# Fitting a minibinder to a Chloroflexota methyltransferase

This site on a methyltransferase from Chloroflexota posed a problem of mixed chemistry. Built mostly from loops, it placed acidic and basic side chains beside exposed backbone and small nonpolar patches. A binder covering such a surface has to compensate for the water it strips from polar groups while also fitting the greasy spots between them.

The target sequence: MVQIQHELEEQINRVFAPEDEALRYALQASAEAGLPQINISPIEGKLLQFLALVSQARTILEIGTLGGYSGLWLARALPPDGRLITLEMNPQHASVARRVFEHAGVGERVEIRLGRALELLPALVDEGAGPFDLIFIDADKPPYPRYLDWALQLSHPGTIIVADNCLRDGRFIHEPVDEVTAGIVEYCRRITSDPRLFSLALNIDEGYRDGFTVTLVREG

The starting minibinder, 66 residues long: ERIEDKYSEHRLQKMMYDYVGSEFFSQEDFEKFIDYLNEHDPDIEELLKSMTSDELYDLMEELREQ

Co-folded model of the target and the binder:
């Protein structure tokens, strides 16, 4: 059963989300620099690209750059004058991501902001950088409800907010057992109970029994 | 049982990243955390249940200084 589902996931990635040279470069650069090997799967990246394309996104915010793999999927959906702003605390990770974006030819569309996300997000609000057409949250989990607060301030009606690691083998609706599950439980409660928000969830990371939430910000 | 025999490296890196993000995450930081677990108690799930993210952050900073 588990082996059969793993093979299907691999087949789906191979057929529907093949990685080209630039995406393989991103994985290789990350590995050579010793970055953690915790990138989203190809099909998850393809979904991000799909959502950006279907919403005709021109401005995208990413919370958690790592080595730039997910950012590359996002940046590829942008028109030439579009903009991805991606937030990263770790200078080594940001340096790898910069190389990845330049290698892929999307460097002019990507701005990497170095610093703690909870310090950078208020600064984005103060400088009027939003609203964003798509926001991807994939960073440390305990502050996810606070990331949602800032994402909503940086949103307009029609903004799509995507968050990774929200299912956690079913732990998104049960009594929290640690700060990670507490953050996720509260995040999921808010996106399913706020009348401004229209949400769904996808068990798209089958191998780890996890996946994305996808939230459409609606008019009041 | 050593923590590396119970969990894949991917799983351990993800568990750590989920709590503290990328601020203290280098290969060296990760290896020091793994050594700490093996010396004190390899039940990482119980450890994480007992610690706030601030406490884990402080532990990681302490390990880095060693």
């Amino acid at each position: 059963m588990v082996q059969i589902q793993h093979e299907l996931e691999e087949q789906i990635n191979r057929v529907f989300a093949p990685e080209d040279e630039a995406l393989r470069y991103a994985l290789q650069a990350s590995a050579e620099a010793g970055l953690p090997q915790i990138n989203i799967s190809p099909i998850e990246g393809k979904l991000l690209q799909f959502l950006a394309l279907v919403s005709q996104a021109r401005t995208i915010l990413e919370i958690g750059t790592l080595g730039g793999y997910s950012g590359l999927w996002l940046a590829r959906a942008l028109p030439p004058d579009g903009r991805l702003i991606t937030l990263e605390m770790n200078p080594q990770h940001a340096s790898v991501a910069r190389r990845v974006f330049e290698h892929a030819g999307v460097g002019e569309r990507v701005e990497i902001r170095l610093g703690r996300a909870l310090e950078l997000l208020p600064a984005l609000v103060d400088e009027g950088a939003g609203p964003f057409d798509l926001i991807f949250i994939d960073a440390d989990k305990p502050p996810y409800p606070r990331y949602l607060d800032w994402a909503l301030q940086l949103s307009h009606p029609g903004t799509i907010i995507v968050a990774d690691n929200c299912l956690r083998d079913g732990r998104f609706i049960h009594e929290p057992v640690d700060e990670v599950t507490a953050g996720i439980v509260e995040y999921c409660r808010r996106i399913t109970s706020d009348p401004r928000l229209f949400s769904l969830a996808l068990n798209i990371d089958e191998g780890y029994r996890d996946g994305f939430t996808v939230t459409l910000v609606r008019e009041g | 049982e050593r923590i590396e025999d119970k969990y894949s490296e991917h799983r351990l890196q993800k568990m750590m990243y989920d709590y503290v993000g990328s601020e203290f995450f280098s290969q060296e930081d990760f290896e020091k955390f793994i050594d700490y677990l093996n010396e004190h108690d390899p039940d990482i799930e119980e450890l994480l249940k007992s610690m706030t993210s601030d406490e884990l952050y402080d532990l990681m900073e302490e390990l880095r200084e060693q």

Nothing was tested at the bench, so every structure and every effect on binding described here is a model's prediction. In each round, a script made a pair of swaps in the working design, the best one found up to that point.

## Helix 1 and the loop beyond it

Round 1 tried Y17R+F25Y and produced a large predicted loss. The binder's Y17, in helix 1, had rested against target I38 and A139, while its loop residue F25 lay on target P36. The variant could not be placed reliably on the target. Both swaps brought more polar groups to nonpolar contacts, a plausible cost, though their effects could not be separated.

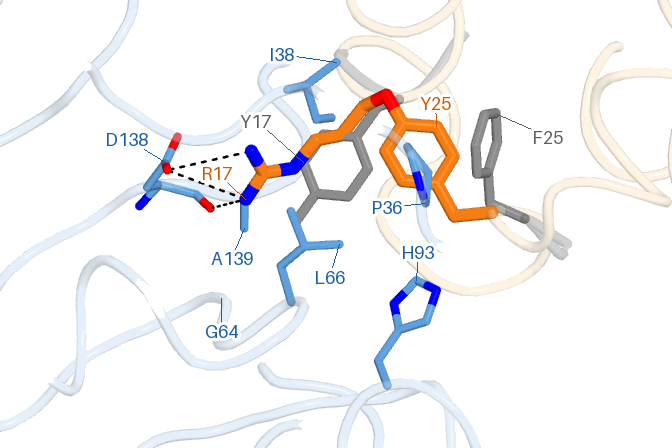
Y17R+F25Y near target P36, I38 and A139, with old side chains in gray, new ones in orange and target residues in blue. Only one of the repeated predictions is pictured each time, with dashes for its possible hydrogen bonds; a bond that most other predictions lack is treated as absent in the text.

In round 2, H10I+P42I gave a better predicted binder and became the working design. H10 in helix 1 had hydrogen-bonded to the target's Q37 backbone and Y208, and pressed against I38 and Y208. Isoleucine only grazed those residues. The binder's K14 also lost its hydrogen bond to target N165, but escaped the like charge of target K141. Binder loop position 42 made no lasting contact before or after. Less repulsion or less buried polarity may have helped, but the contacts offered no clear explanation.

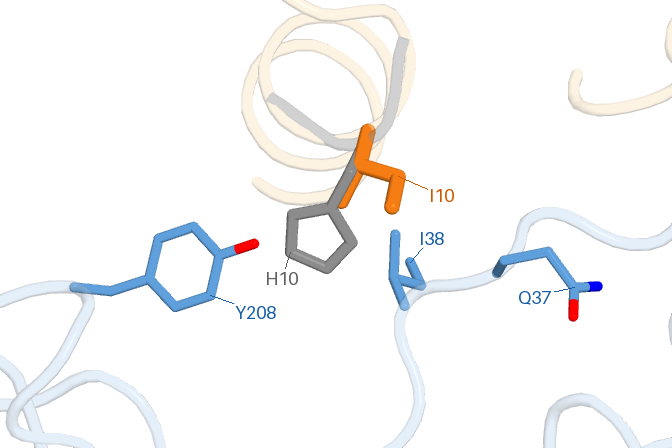
H10I beside target Q37, I38 and Y208.

D18W+Y57E, in round 3, left the design far less likely to bind, by the model. D18 in helix 1 had formed salt bridges with target K141 and R168, a backbone-to-backbone hydrogen bond with K141, and packing contacts with K141 and V180. Y57 in helix 4 had merely brushed target R116. No dependable bound arrangement emerged, perhaps because bulky, neutral tryptophan was a poor substitute for a small acid between positive charges.

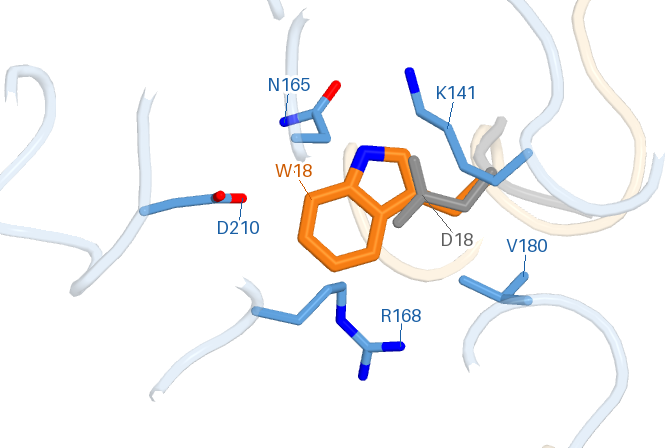
D18W among target K141, N165, R168 and V180.

Round 4 brought F25L+Q27P, a predicted gain that was carried forward. Leucine preserved the binder loop's contact with target P36 using a smaller side chain. Proline, in helix 2, lightly touched target G34, as glutamine had, and also Q92. Elsewhere, binder Y17 gained a hydrogen bond to the target's D138 backbone, while binder D18 came away from target V180. A trimmer loop residue and a stiffer backbone may together have reseated helix 1.

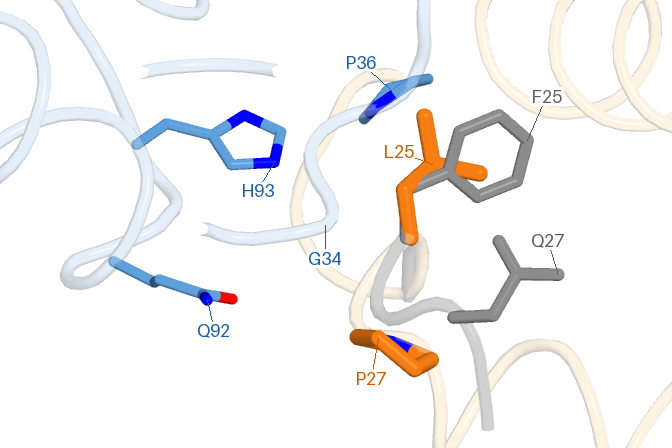
F25L+Q27P with target G34, P36, Q92 and H93.

With D18S+L25F, round 5 gave a much poorer predicted binder. Serine retained the backbone hydrogen bond to target K141 and leaned on V180, but gave up the salt bridges to K141 and R168. The restored phenylalanine still met target P36, and binder Y17 lost its bond to target D138. New contacts, including a salt bridge from binder K14 to target D205, apparently did not make up the difference.

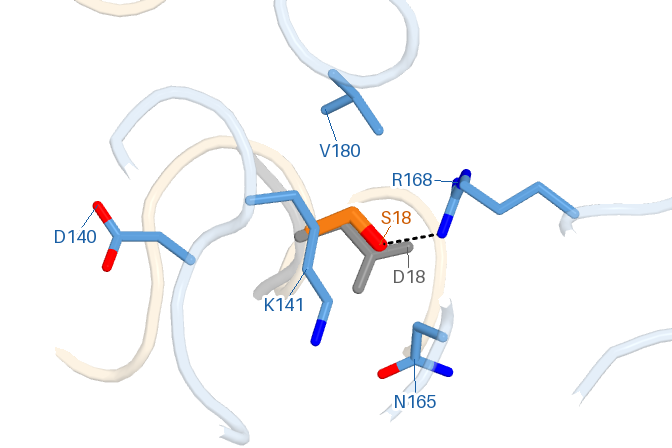
D18S near target K141, R168 and V180.

## The loops and the end of helix 1

Round 6 tested S22R+K49V, and the predicted loss was large. The binder's loop residue S22 had hydrogen-bonded to target E88 and, through its backbone, to N90. K49 in helix 3 had only skimmed target V177 and D178. The model found no convincing complex. Arginine might seem a natural partner for glutamate, but it was probably too long for the space that serine occupied.

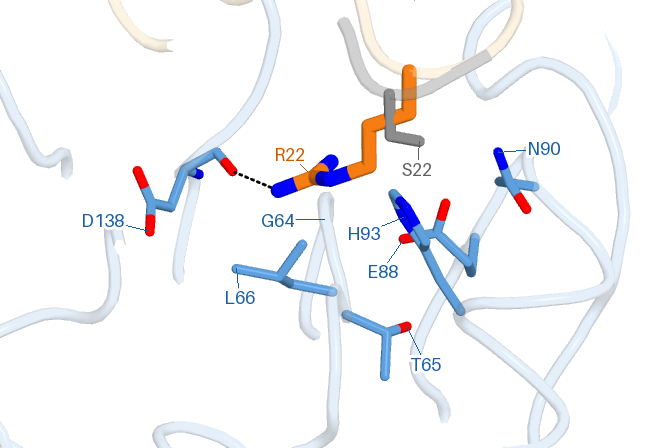
S22R among target E88, N90, H93 and D138.

G21R+T52N followed in round 7 and made binding far less likely, by the model. Both binder positions lay in loops, with G21 just reaching target D140 and T52 resting on target E179. The variant's placement was too uncertain to interpret. Glycine permits tight turns and close approaches, so arginine may have disrupted the exit from helix 1 despite the nearby acid.

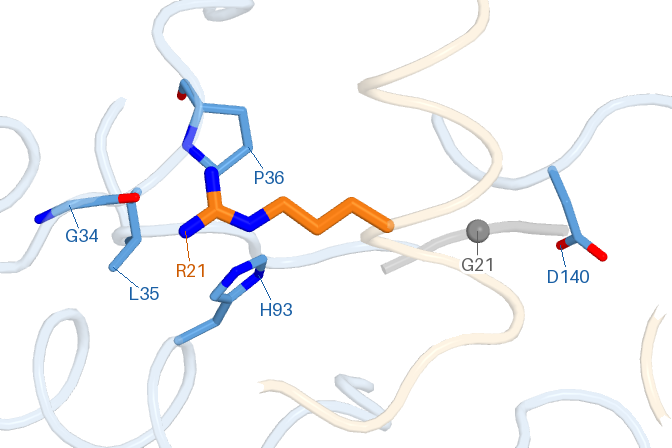
G21R laid onto the earlier design's pose, near target P36, H93 and D140.

In round 8, Y19T+V20I yielded a predicted gain, and both swaps joined the working design. Near the end of helix 1, Y19 had lain against target D178, E179 and V180, whereas threonine made only glancing contact with D140, P142 and V180. Binder position 20 stayed at the fringe, near target D140. Withdrawing a large ring from an acidic patch may have helped, although the contacts alone did not account for the gain.

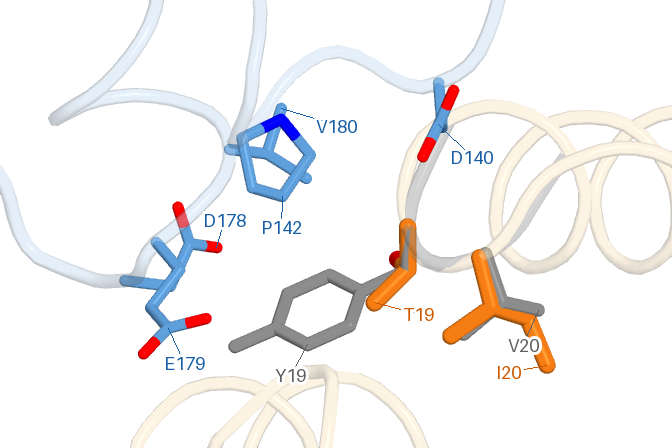
Y19T+V20I beside target D140, P142, D178, E179 and V180.

Round 9 introduced T52V+S53T, which made a poorer predicted binder. Valine still rested on target E179, and threonine at the start of helix 4 kept serine's backbone and side-chain hydrogen bonds to that glutamate. Binder Y17 even added packing against target D138. The contacts left the loss unexplained, a reminder that conservative swaps can preserve an interface's appearance and still carry a cost.

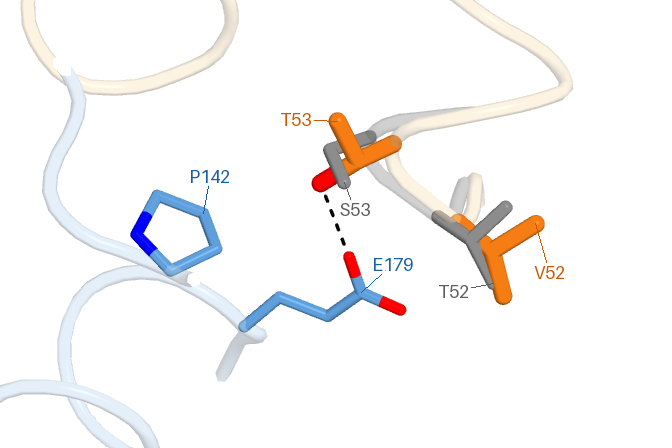
T52V+S53T next to target P142 and E179.

## The charged face of helix 1

K14M+D18A led to a large predicted loss in round 10. In the working design, K14 lay against target I38 and was again hydrogen-bonded to N165, close to the positive K141. Methionine would remove that repulsion, but alanine also removed the binder's acidic partner for target K141 and R168. With no trustworthy complex to inspect, the likeliest reading was that this polar patch was poorly served by nonpolar side chains.

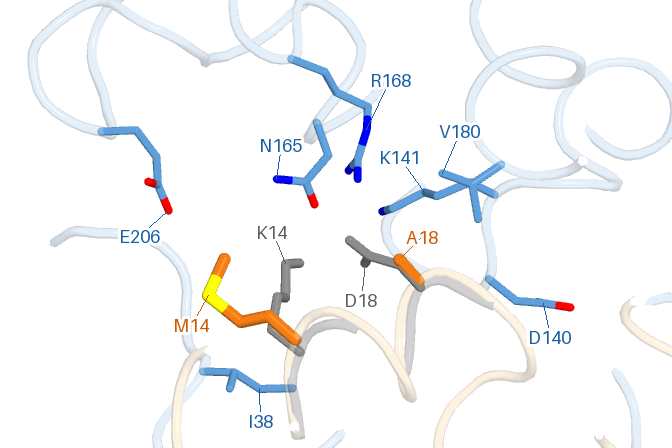
K14M+D18A among target I38, K141, N165 and R168.

After Q13M+D18Q in round 11, the model rated the design less likely to bind. Methionine in helix 1 sat on target P36 just as glutamine had. Binder Q18 kept the backbone bond and packing with target K141 and hydrogen-bonded to R168, but the salt bridges were gone. Binder K14 also lost its bond to target N165 and its closeness to K141. A neutral amide seemed to replace only part of what the acid supplied.

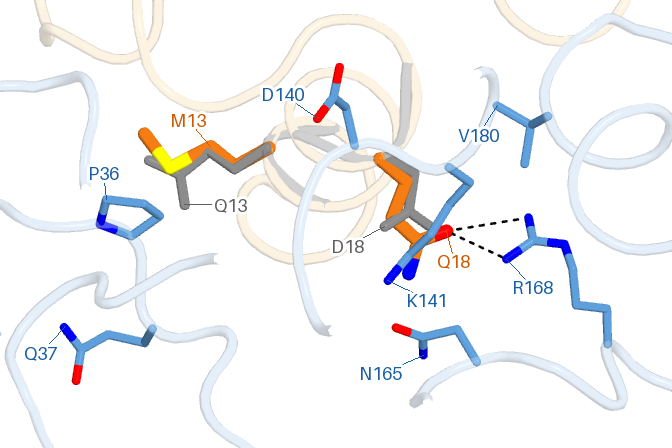
Q13M+D18Q with target P36, Q37, K141 and R168.

Round 12 used D18N+T52V and returned a far poorer predicted binder. Asparagine has nearly the shape of aspartate but cannot form its salt bridges to target K141 and R168, and valine removed the hydroxyl from the residue lying on target E179. The variant had no reliable placement. Lost charge fitted the pattern at binder position 18, though it did not explain why this pair fared worse than the one containing glutamine.

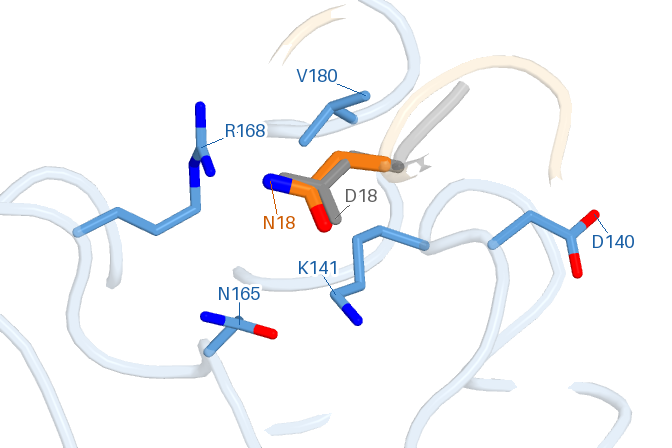
D18N near target D140, K141, N165 and R168.

The swaps of round 13, K14R+Y17G, came out as a predicted loss. Arginine maintained contact with target I38 and avoided K141, but made no hydrogen bond to N165. Glycine surrendered the tyrosine's packing on target I38 and A139 and its bond to the D138 backbone, leaving a faint touch on D140. It probably left a gap, and may also have loosened the helix.

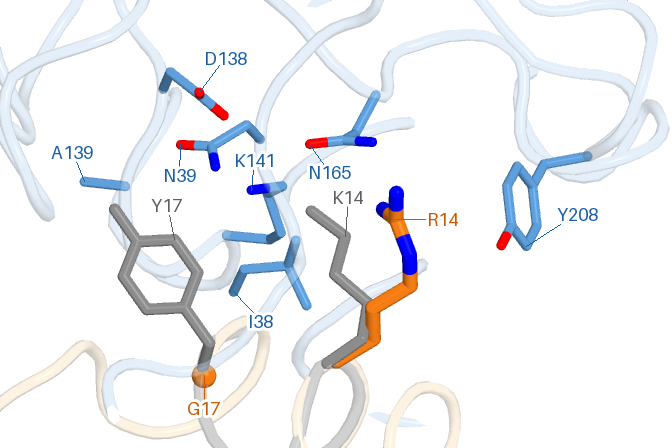
K14R+Y17G beside target I38, D138, A139 and N165.

## Polar contacts and their nonpolar neighbours

In round 14, S22N+Y57E lowered the modelled likelihood of binding. Asparagine kept the bonds to target E88 and N90 and added a hydrogen bond and packing with H93. Binder Y57, which by then both hydrogen-bonded to target R116 and lay against it, gave way to a salt bridge. These attractive-looking contacts may not have repaid the cost of shedding water or losing the ring's packing.

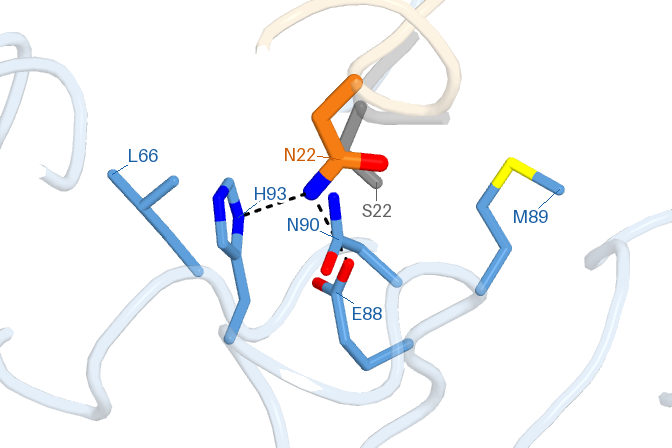
S22N among target E88, M89, N90 and H93.

Round 15 made the swaps I20L+L25F, for a predicted loss. Binder position 20 still only grazed target D140, and position 25 still met target P36. Farther away, binder Q13 gained a hydrogen bond to the target's Q37 backbone, while binder T52 slipped off target E179. That trade suggested a small shift of the whole binder, which could not be assigned to either swap.

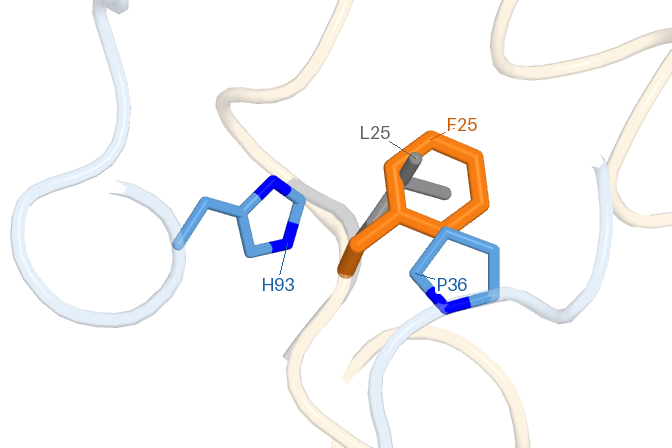
L25F next to target P36 and H93.

I10L+K14A, in round 16, produced a poorer predicted binder. Leucine sat more snugly against target Q37 and I38 than isoleucine had. Alanine, however, scarcely reached I38 and lost the lysine's hydrogen bond to target N165. Closer packing at binder position 10 and relief from the charge of target K141 apparently did not offset what the long side chain had provided.

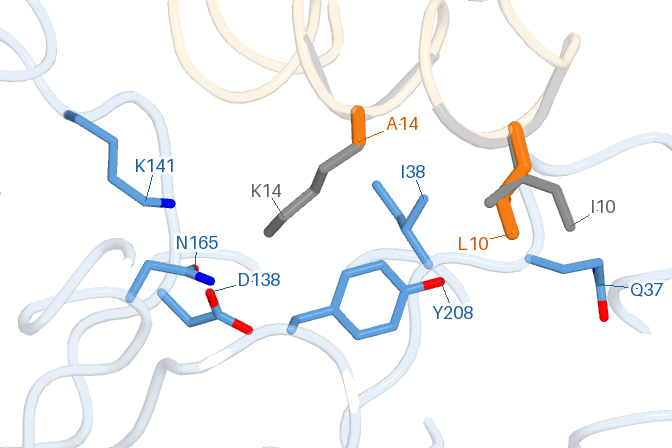
I10L+K14A with target Q37, I38, K141 and N165.

Round 17 tried Y17L+T19Y, which the model found less likely to bind. Leucine held on to target I38 but lost the contact with A139 and the hydrogen bond to the D138 backbone. Tyrosine at binder position 19 returned to target D178 and V180, and binder K14 lost its bond to target N165. A ring at 19 seemed to be no replacement for one at 17.

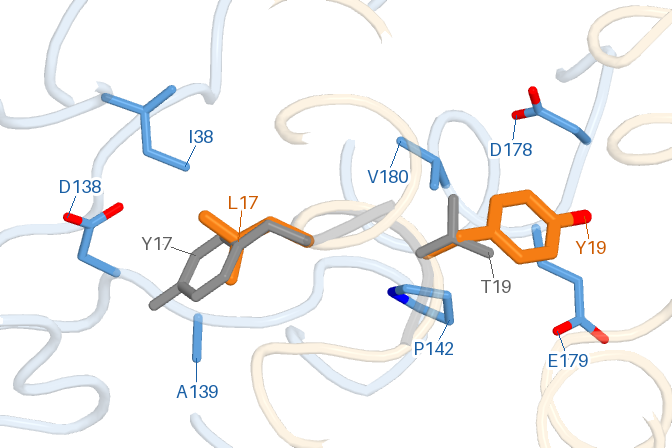
Y17L+T19Y near target I38, D138, A139, D178 and V180.

## The interface as a whole

The best design was the working design from round 8, carrying H10I+Y19T+V20I+F25L+Q27P+P42I. It was a far better predicted binder than the start, and its interface was modelled with confidence.

Its sequence: ERIEDKYSEIRLQKMMYDTIGSEFLSPEDFEKFIDYLNEHDIDIEELLKSMTSDELYDLMEELREQ

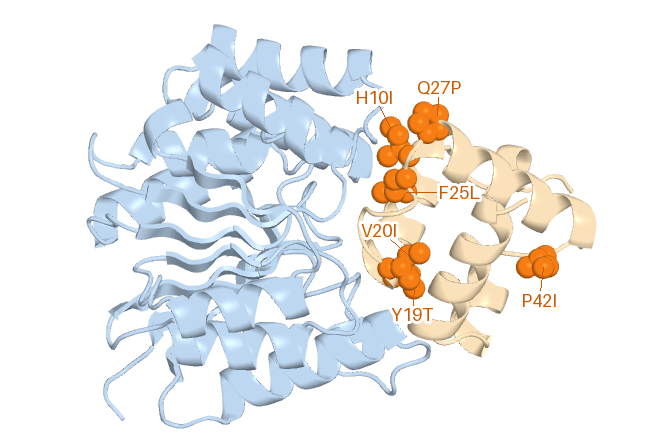
The whole final complex, with the target in pale blue, the binder in pale orange and side chains that differ from the start as orange spheres.

Because swaps came in pairs, preferences at single positions remained inferences. The predictions favored an interface centred on helix 1, with aspartate at binder position 18 facing target K141 and R168. They favored tyrosine at 17, covering target I38 and A139 while bonding to the D138 backbone, and lysine at 14, reaching target I38 and N165. Every pair that replaced one of these gave a predicted loss.

Around that centre, the favored binder had a small, polar S22 for target E88 and N90, with Q13 and an aliphatic L25 against target P36. Its acidic E23, which was never varied, and its aromatic Y57 engaged target R116, while its hydroxyl-bearing T52 and S53 met target E179. At binder positions 10 and 19, smaller branched residues with only light contact sufficed.

The predictions argued against removing the charge at 18, crowding 21 or 22 with arginine, giving up the tyrosine at 17, and judging a swap simply by the contacts it added.